Interviewer: The target is a nonstructural protein from unclassified Microviridae: MIIVSIKDLVADSFFEPKISANEAAAKRDFKLITTQPSDSLLYQRAEDFQMWKLGTWDNRTGTITMEPKLLEQGVKNDLRKQN

The starting nanobody, numbered sequentially along its chain, is: QVQLQESGGGLVQAGGSLRLSCTTSGLTSSIAALSWFRQAPGEEREFVGAIRWIGGKTDYADSVKGRFTISRDNAKNTFYLQMNSLKTEDTAVYYCAAELRSSWPSGLFEFYWGQGTQVTVSS

The predicted pose of the binder on its target:
């Protein structure tokens, strides 16, 4: 499993980390959050956010290994056509 | 309990300025941002801008960038929307909101909303 977090480029800070099954799952979840219309900054200002892999989590041994990697850059939404 | 209340709305001529205030209470360390939204009659609610809780940086919708400024006074539990170079299309009810940090990716983002203040820009 991997440890992931959303980085806010404007605040220059990371959200609380979470466990994801894999990189594809983390990318899919980030894309959903940043493209599904909502009042959240993650949608309104999607270009300010990035999905990061921070490392790996071995749930058998409790081992964390640091492997920072950018997974996805948020893309600005067309707010005029969103519901 | 988190509460927000807007004030400072009114009638102003185009090209003029107005400052809205949002007085807050019950804010916690779980706040991600304080935001301004607006809604004109018959239109969907529109994001205006936000101030990040961490670092105090601001961000604005393209339609208001360069004309509107958000600031915060923590001693007064108040944040502001300074509106300059007002246009008739800025006429709306303005809402302040607090967006709480929540668990992603299932992320239900919790919001607390003010009741709104009317801003009317005449030509």
């Amino acid at each position: 499993m991997i440890i992931v977090s959303i980085k806010d480029l404007v605040a220059d800070s990371f959200f609380e980390p979470k466990i994801s099954a894999n990189e594809a799952a983390a990318k899919r979840d980030f894309k959903l959050i940043t493209t599904q219309p909502s009042d959240s900054l993650l949608y309104q200002r999607a270009e300010d956010f990035q999905m990061w892999k921070l490392g790996t989590w071995d749930n058998r041994t409790g081992t964390i290994t640091m492997e920072p990697k950018l997974l996805e850059q948020g893309v600005k939404n067309d707010l005029r056509k969103q519901n | 309990q988190v509460q927000l209340q807007e004030s400072g709305g009114g009638l102003v001529q185009a090209g003029g300025s107005l400052r809205l205030s949002c007085t807050t209470s019950g804010l916690t360390s779980s706040i991600a941002a304080l935001s301004w939204f607006r809604q004109a009659p018959g239109e969907e609610r529109e994001f205006v801008g936000a101030i990040r809780w961490i670092g105090g940086k601001t961000d604005y919708a393209d339609s208001v960038k360069g004309r509107f400024t958000i600031s915060r006074d923590n001693a007064k539990n108040t944040f502001y929307l300074q509106m300059n170079s007002l246009k008739t299309e800025d006429t709306a009810v303005y809402y302040c909101a607090a967006e709480l940090r929540s668990s992603w990716p299932s992320g239900l983002f919790e919001f607390y909303w003010g009741q709104g203040t009317q801003v009317t820009v005449s030509s």

Designer: Nothing here is measured; every structure and every effect on binding is a model's prediction.

Interviewer: What does the mutant D59Y+P105L do?

Designer: Predicted affinity decreases. Binder D59 forms a salt bridge with target R45, whereas tyrosine only rests against it. In CDR3, leucine keeps proline's contact with target K18 and adds E16. Losing the charge pair may be the cost, but the swaps come together. The starting design stays the baseline.

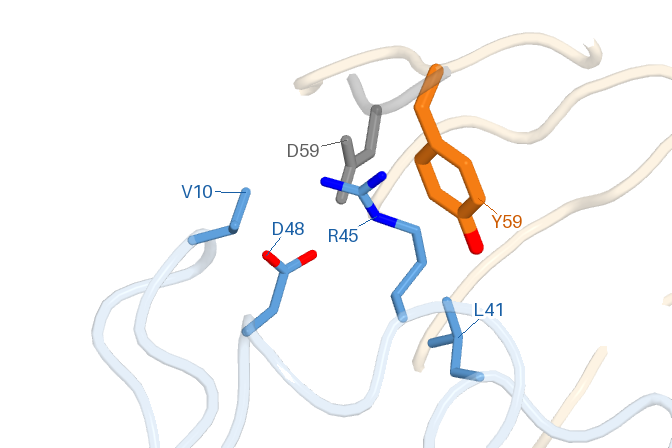
D59Y near target R45 and D48, with the old side chain gray, the new one orange and target residues blue. Throughout, dashed lines are the polar contacts of just the one model drawn; the discussion ignores those that don't recur across predictions.

Interviewer: How about W104D+P105N?

Designer: Predicted affinity decreases, and the model cannot place this mutant reliably. Binder W104 normally lies against a largely hydrophobic patch that includes target V4, I6, F15, I33 and M51. A small, charged aspartate probably suits that patch poorly, though the swap at 105 may contribute.

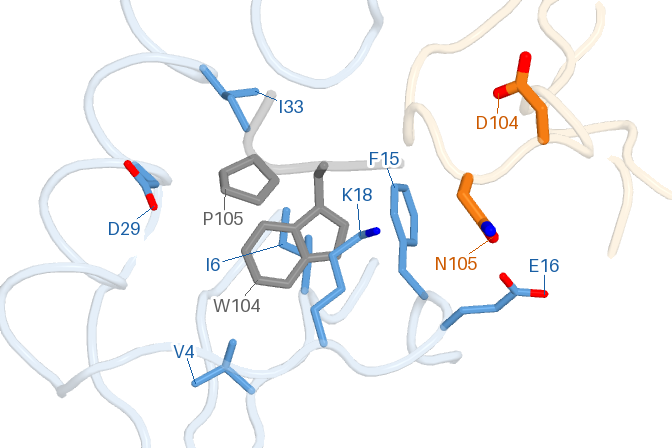
W104D+P105N laid onto the earlier pose, near target I6, F15, K18 and I33.

Interviewer: And R101K?

Designer: Predicted affinity is essentially unchanged. This CDR3 arginine only grazes target E16, and lysine makes no lasting contact, so there seems little to lose. The baseline stands.

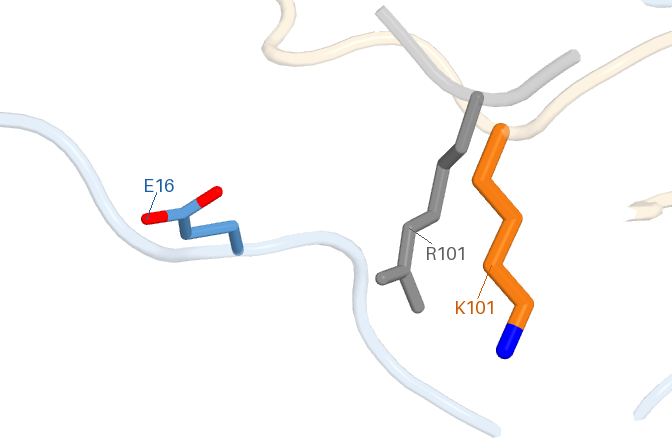
R101K beside target E16.

Interviewer: What happens with G55N?

Designer: Predicted affinity increases sharply. The CDR2 glycine has no stable contact, while asparagine hydrogen-bonds to the backbone of target V10 and A11 and sits against A11. Binder I54 now reaches A11 too. The amide likely anchors CDR2 to the exposed backbone of this target loop. This mutant becomes the baseline.

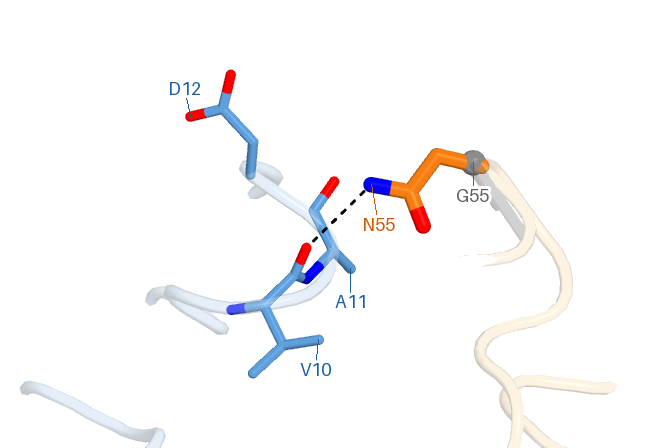
G55N beside target V10, A11 and D12.

Interviewer: What comes of A50N+P105V+G107S?

Designer: There is a decrease in predicted affinity. Binder position 50 still touches target L41, but now sets a polar amide against that hydrophobic side chain. Valine at 105 meets target E16 and K18, where this baseline's proline meets D29, and serine at 107 loses glycine's faint contact with I33. No single swap can be blamed.

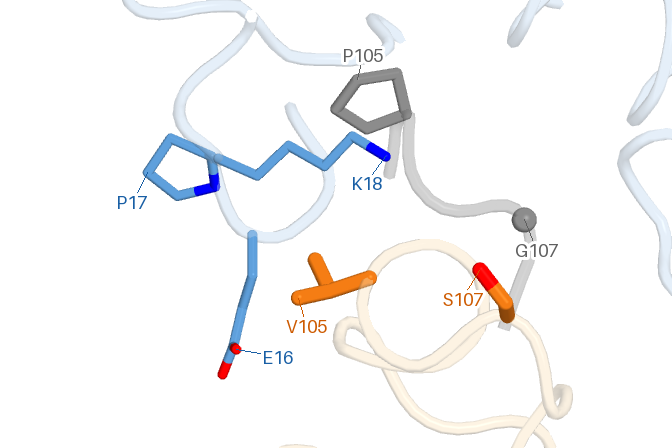
P105V+G107S near target E16, P17 and K18, with the old binder laid onto the new pose.

Interviewer: What about L100P+R101K?

Designer: Predicted affinity holds about level. Neither CDR3 position engages the target consistently before or after, and the baseline is kept.

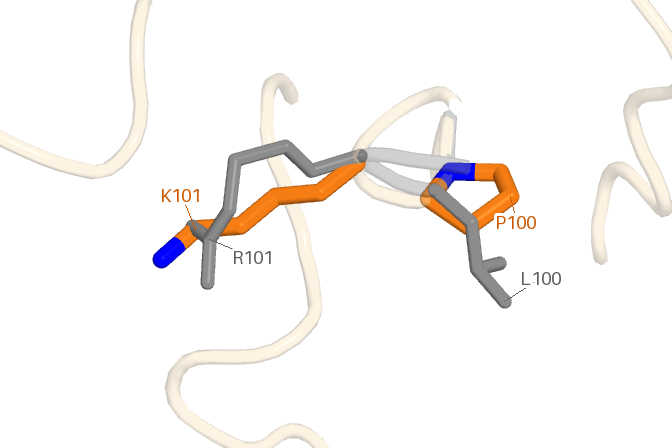
L100P+R101K, with no target residue close enough to draw.

Interviewer: And R101K+P105L+F111L?

Designer: Predicted affinity increases, making this the baseline. The backbone of binder K101 hydrogen-bonds to that of target E16. Position 105 moves from target D29 to K18, and the smaller leucine at 111 keeps D39 while releasing S40. Binder A32 and S102 also gain contacts with target F15 and E16, although Y60 loses its backbone hydrogen bond to target R45. CDR3 may settle better along this stretch, but R101K alone was neutral earlier, so the credit stays with the combination.

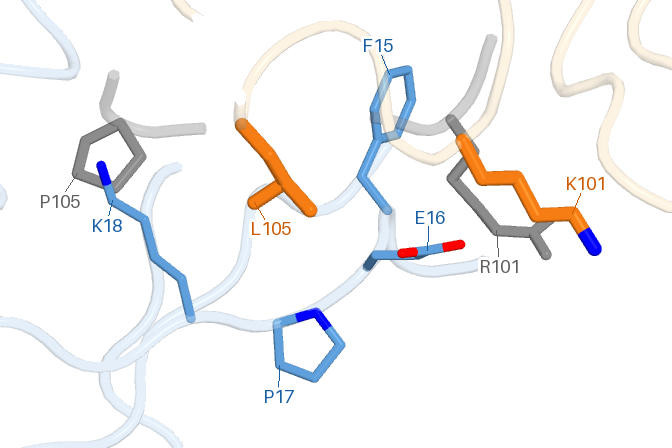
P105L+R101K near target F15, E16 and K18, with the old binder laid onto the new pose.

Interviewer: How does R52T fare?

Designer: Predicted affinity decreases steeply. This CDR2 arginine forms salt bridges with target D8 and D48. Threonine still touches target V10 and A11, but is short and uncharged, and the bridges vanish. As a lone swap, it points to those charge pairs as a major support of the interface.

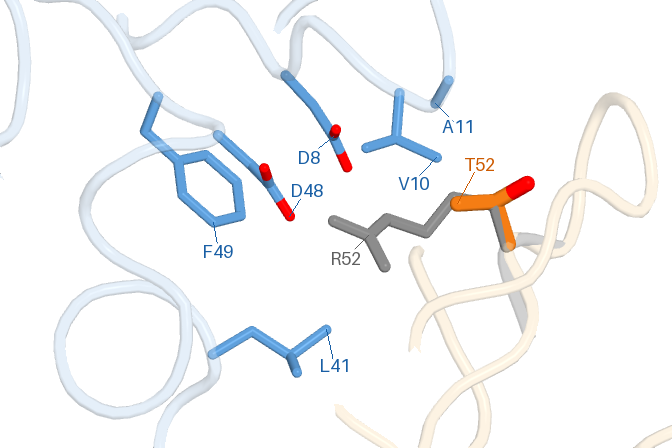
R52T among target D8, V10, A11 and D48.

Interviewer: What does F109W do?

Designer: It leaves predicted affinity about the same. In CDR3, tryptophan retains phenylalanine's contacts with target I33, S40 and L42 and adds S38. The larger ring apparently fits without offering an advantage, so the baseline keeps phenylalanine.

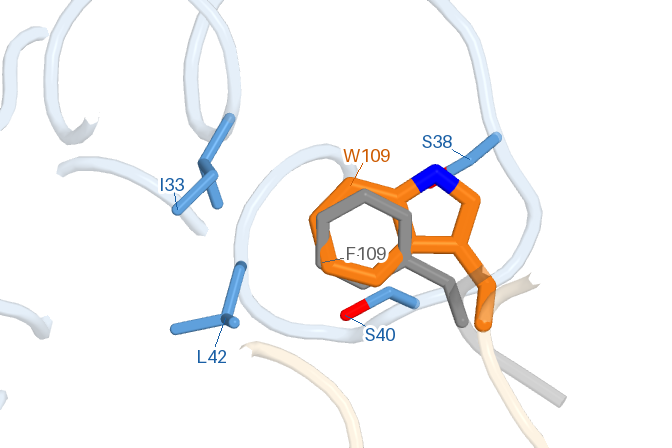
F109W beside target I33, S38, S40 and L42.

Interviewer: And R52K+L100A?

Designer: A large decrease in predicted affinity follows, and the model finds no trustworthy binding arrangement. Binder L100 only brushes target F15, so suspicion falls on position 52. Lysine keeps the charge but lacks arginine's broad guanidinium group, which may be needed to span target D8 and D48. An effect of L100A on loop shape remains possible.

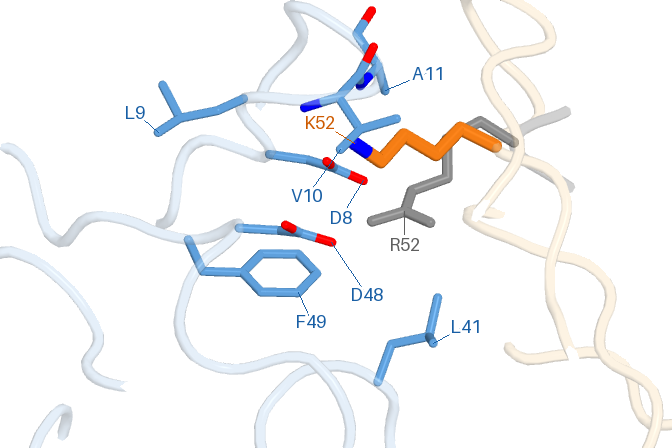
R52K laid onto the earlier pose, near target D8, V10 and D48.

Interviewer: What about I31T+L100P?

Designer: Predicted affinity increases, and both swaps enter the baseline. Position 31 in CDR1 stays clear of the target, while proline at 100 skims target F15 as leucine does. Binder R52 regains a contact with target L41, but the contacts hardly explain the gain. Proline might stiffen CDR3, though it showed no benefit alongside R101K earlier.

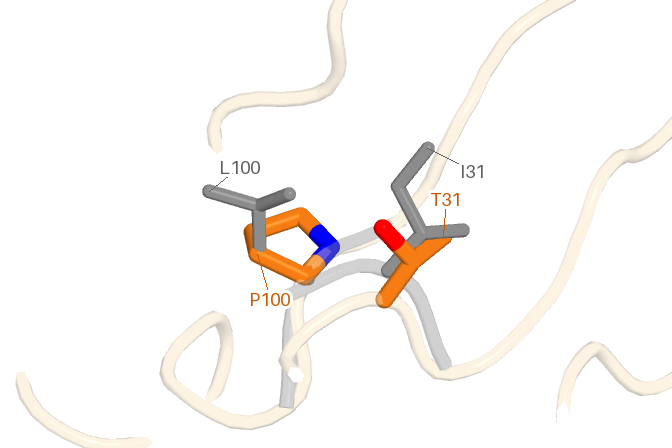
I31T+L100P, with no target residue near enough to appear.

Interviewer: What happens with A50Q+D59E+L105P?

Designer: Predicted affinity decreases substantially. Binder Q50 still meets target L41, and E59 preserves the salt bridge to target R45 while remaining near the like-charged D48. Proline at 105 gives up leucine's contacts with target E16 and K18, and binder K101 and S102 also let go of E16. That loosening of CDR3 could matter, as could crowding from the longer side chains at 50 and 59.

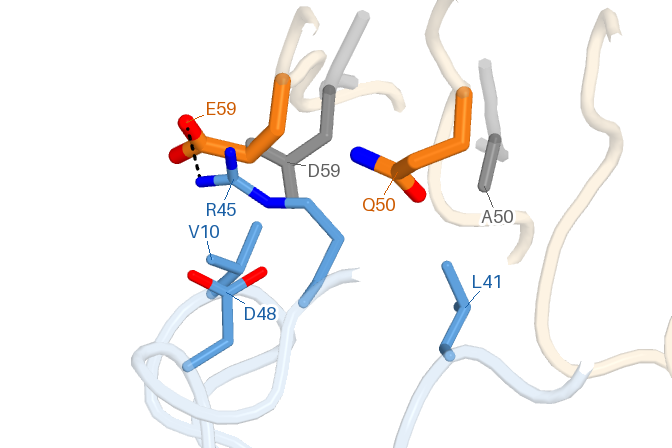
D59E+A50Q near target V10, L41, R45 and D48.

Interviewer: How about S35L+R52Y+N55W?

Designer: Predicted affinity decreases by a wide margin. Binder L35 makes fuller contact with target L41 than serine does. Tyrosine at 52 covers much of arginine's surface but forms no salt bridge to target D8 or D48. Tryptophan at 55 keeps the hydrogen bond to the backbone of target A11 and loses the one to V10. Added bulk seems a poor substitute for these polar links, though the swaps cannot be separated.

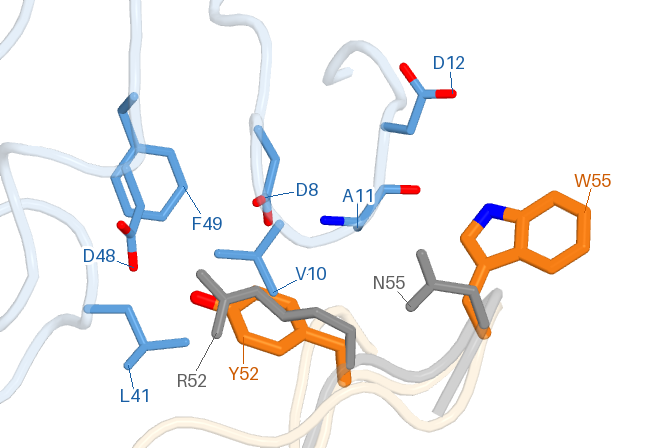
R52Y+N55W near target D8, V10, A11 and D48.

Interviewer: And W104M?

Designer: Predicted affinity decreases. Tryptophan spreads from target V4 and I6 across F15 to I33 and M51, and hydrogen-bonds to the backbone of E16. Methionine keeps F15 but shifts toward L42 and F49, and binder K101 and S102 lose E16. Hydrophobicity alone appears insufficient: the broad indole ring probably both fills the site and positions the loop.

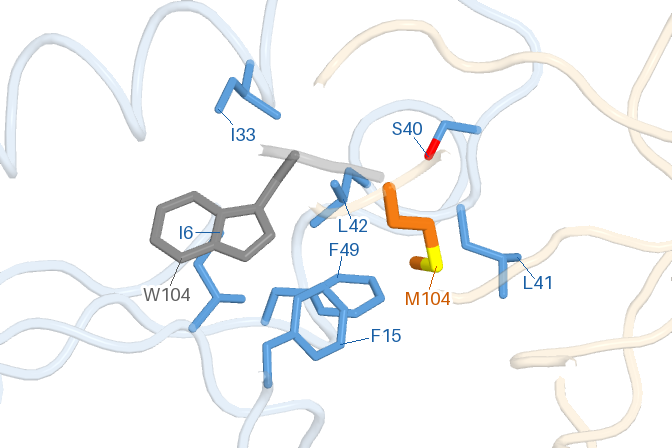
W104M among target I6, F15, I33, L42 and F49.

Interviewer: What does R52N+D59S+S103R give?

Designer: It gives a steep decrease in predicted affinity. Binder N52 retains only target A11, losing the bridges to D8 and D48. Serine at 59 touches target R45 without pairing charges. Arginine at 103 finds no stable partner, where serine lightly touches target F15, S40 and L42. The lost salt bridges are the likeliest cause, consistent with R52T.

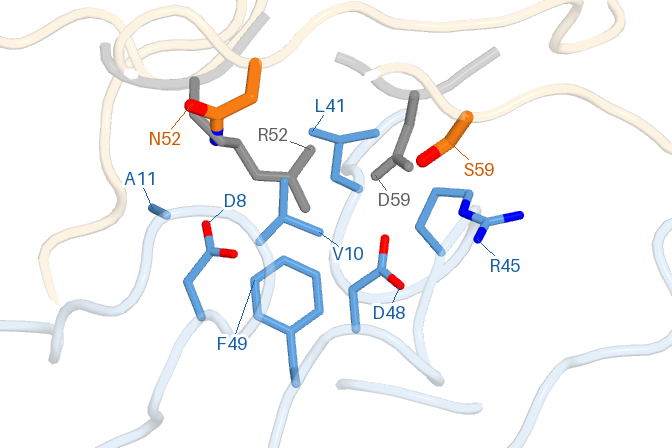
R52N+D59S near target D8, A11, R45 and D48.

Interviewer: What about K101R?

Designer: Predicted affinity shows no real change. Arginine adds hydrogen bonds to target S13 and the backbone of F14, while keeping the F15 contact and the backbone link to E16. Either side chain permits that link, and the new bonds may merely replace bonds to water. Lysine stays in the baseline.

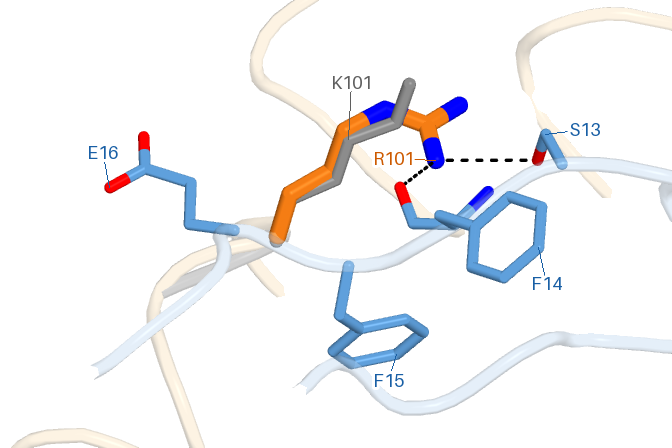
K101R beside target S13, F14, F15 and E16.

Interviewer: And S102T+L105F?

Designer: Here predicted affinity decreases. Binder T102 loses serine's contact with target E16, and phenylalanine at 105 keeps K18 but trades E16 for D29. Binder K101 also loses its backbone bond to E16. The bulkier pair may push CDR3 away from that residue, though either swap could be responsible.

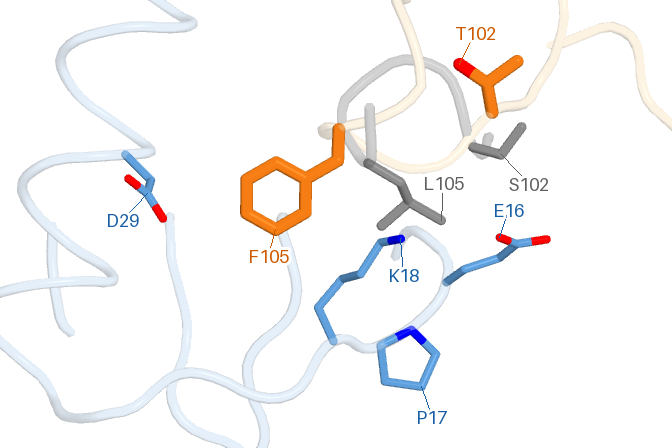
S102T+L105F near target E16, K18 and D29.

Interviewer: Which design comes out best overall?

Designer: The one carrying I31T+G55N+L100P+R101K+P105L+F111L. Its predicted affinity is far above the starting design's, and the model is confident in its interface. Its sequence is: QVQLQESGGGLVQAGGSLRLSCTTSGLTSSTAALSWFRQAPGEEREFVGAIRWINGKTDYADSVKGRFTISRDNAKNTFYLQMNSLKTEDTAVYYCAAEPKSSWLSGLFELYWGQGTQVTVSS

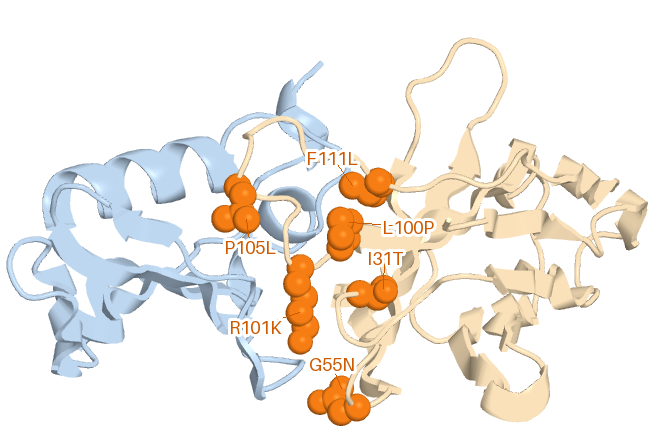
The final complex, with the target pale blue, the binder pale orange and side chains that differ from the start as orange spheres.

Interviewer: What does this target want from a binder?

Designer: In CDR2, the predictions favor arginine at 52, bridging target D8 and D48, and asparagine at 55, bonding to the backbone of target V10 and A11. In CDR3, they favor tryptophan at 104 on the hydrophobic patch around target I6, F15 and I33. Single swaps support each of these choices.

With less certainty, they favor a small alanine at 50 against target L41, aspartate at 59 opposite target R45, and serine at 102 with leucine at 105 beside target E16. Position 101 accepts lysine or arginine, and 109 accepts phenylalanine or tryptophan. The binder's framework adds salt bridges, from its own R45 to target D39 and from D62 to target K76.

The predictions argue against replacing binder R52 or W104, even with chemically similar residues, and against swaps that pull CDR3 off target E16. Extra contacts alone need not raise predicted affinity, so those anchors come before added bulk.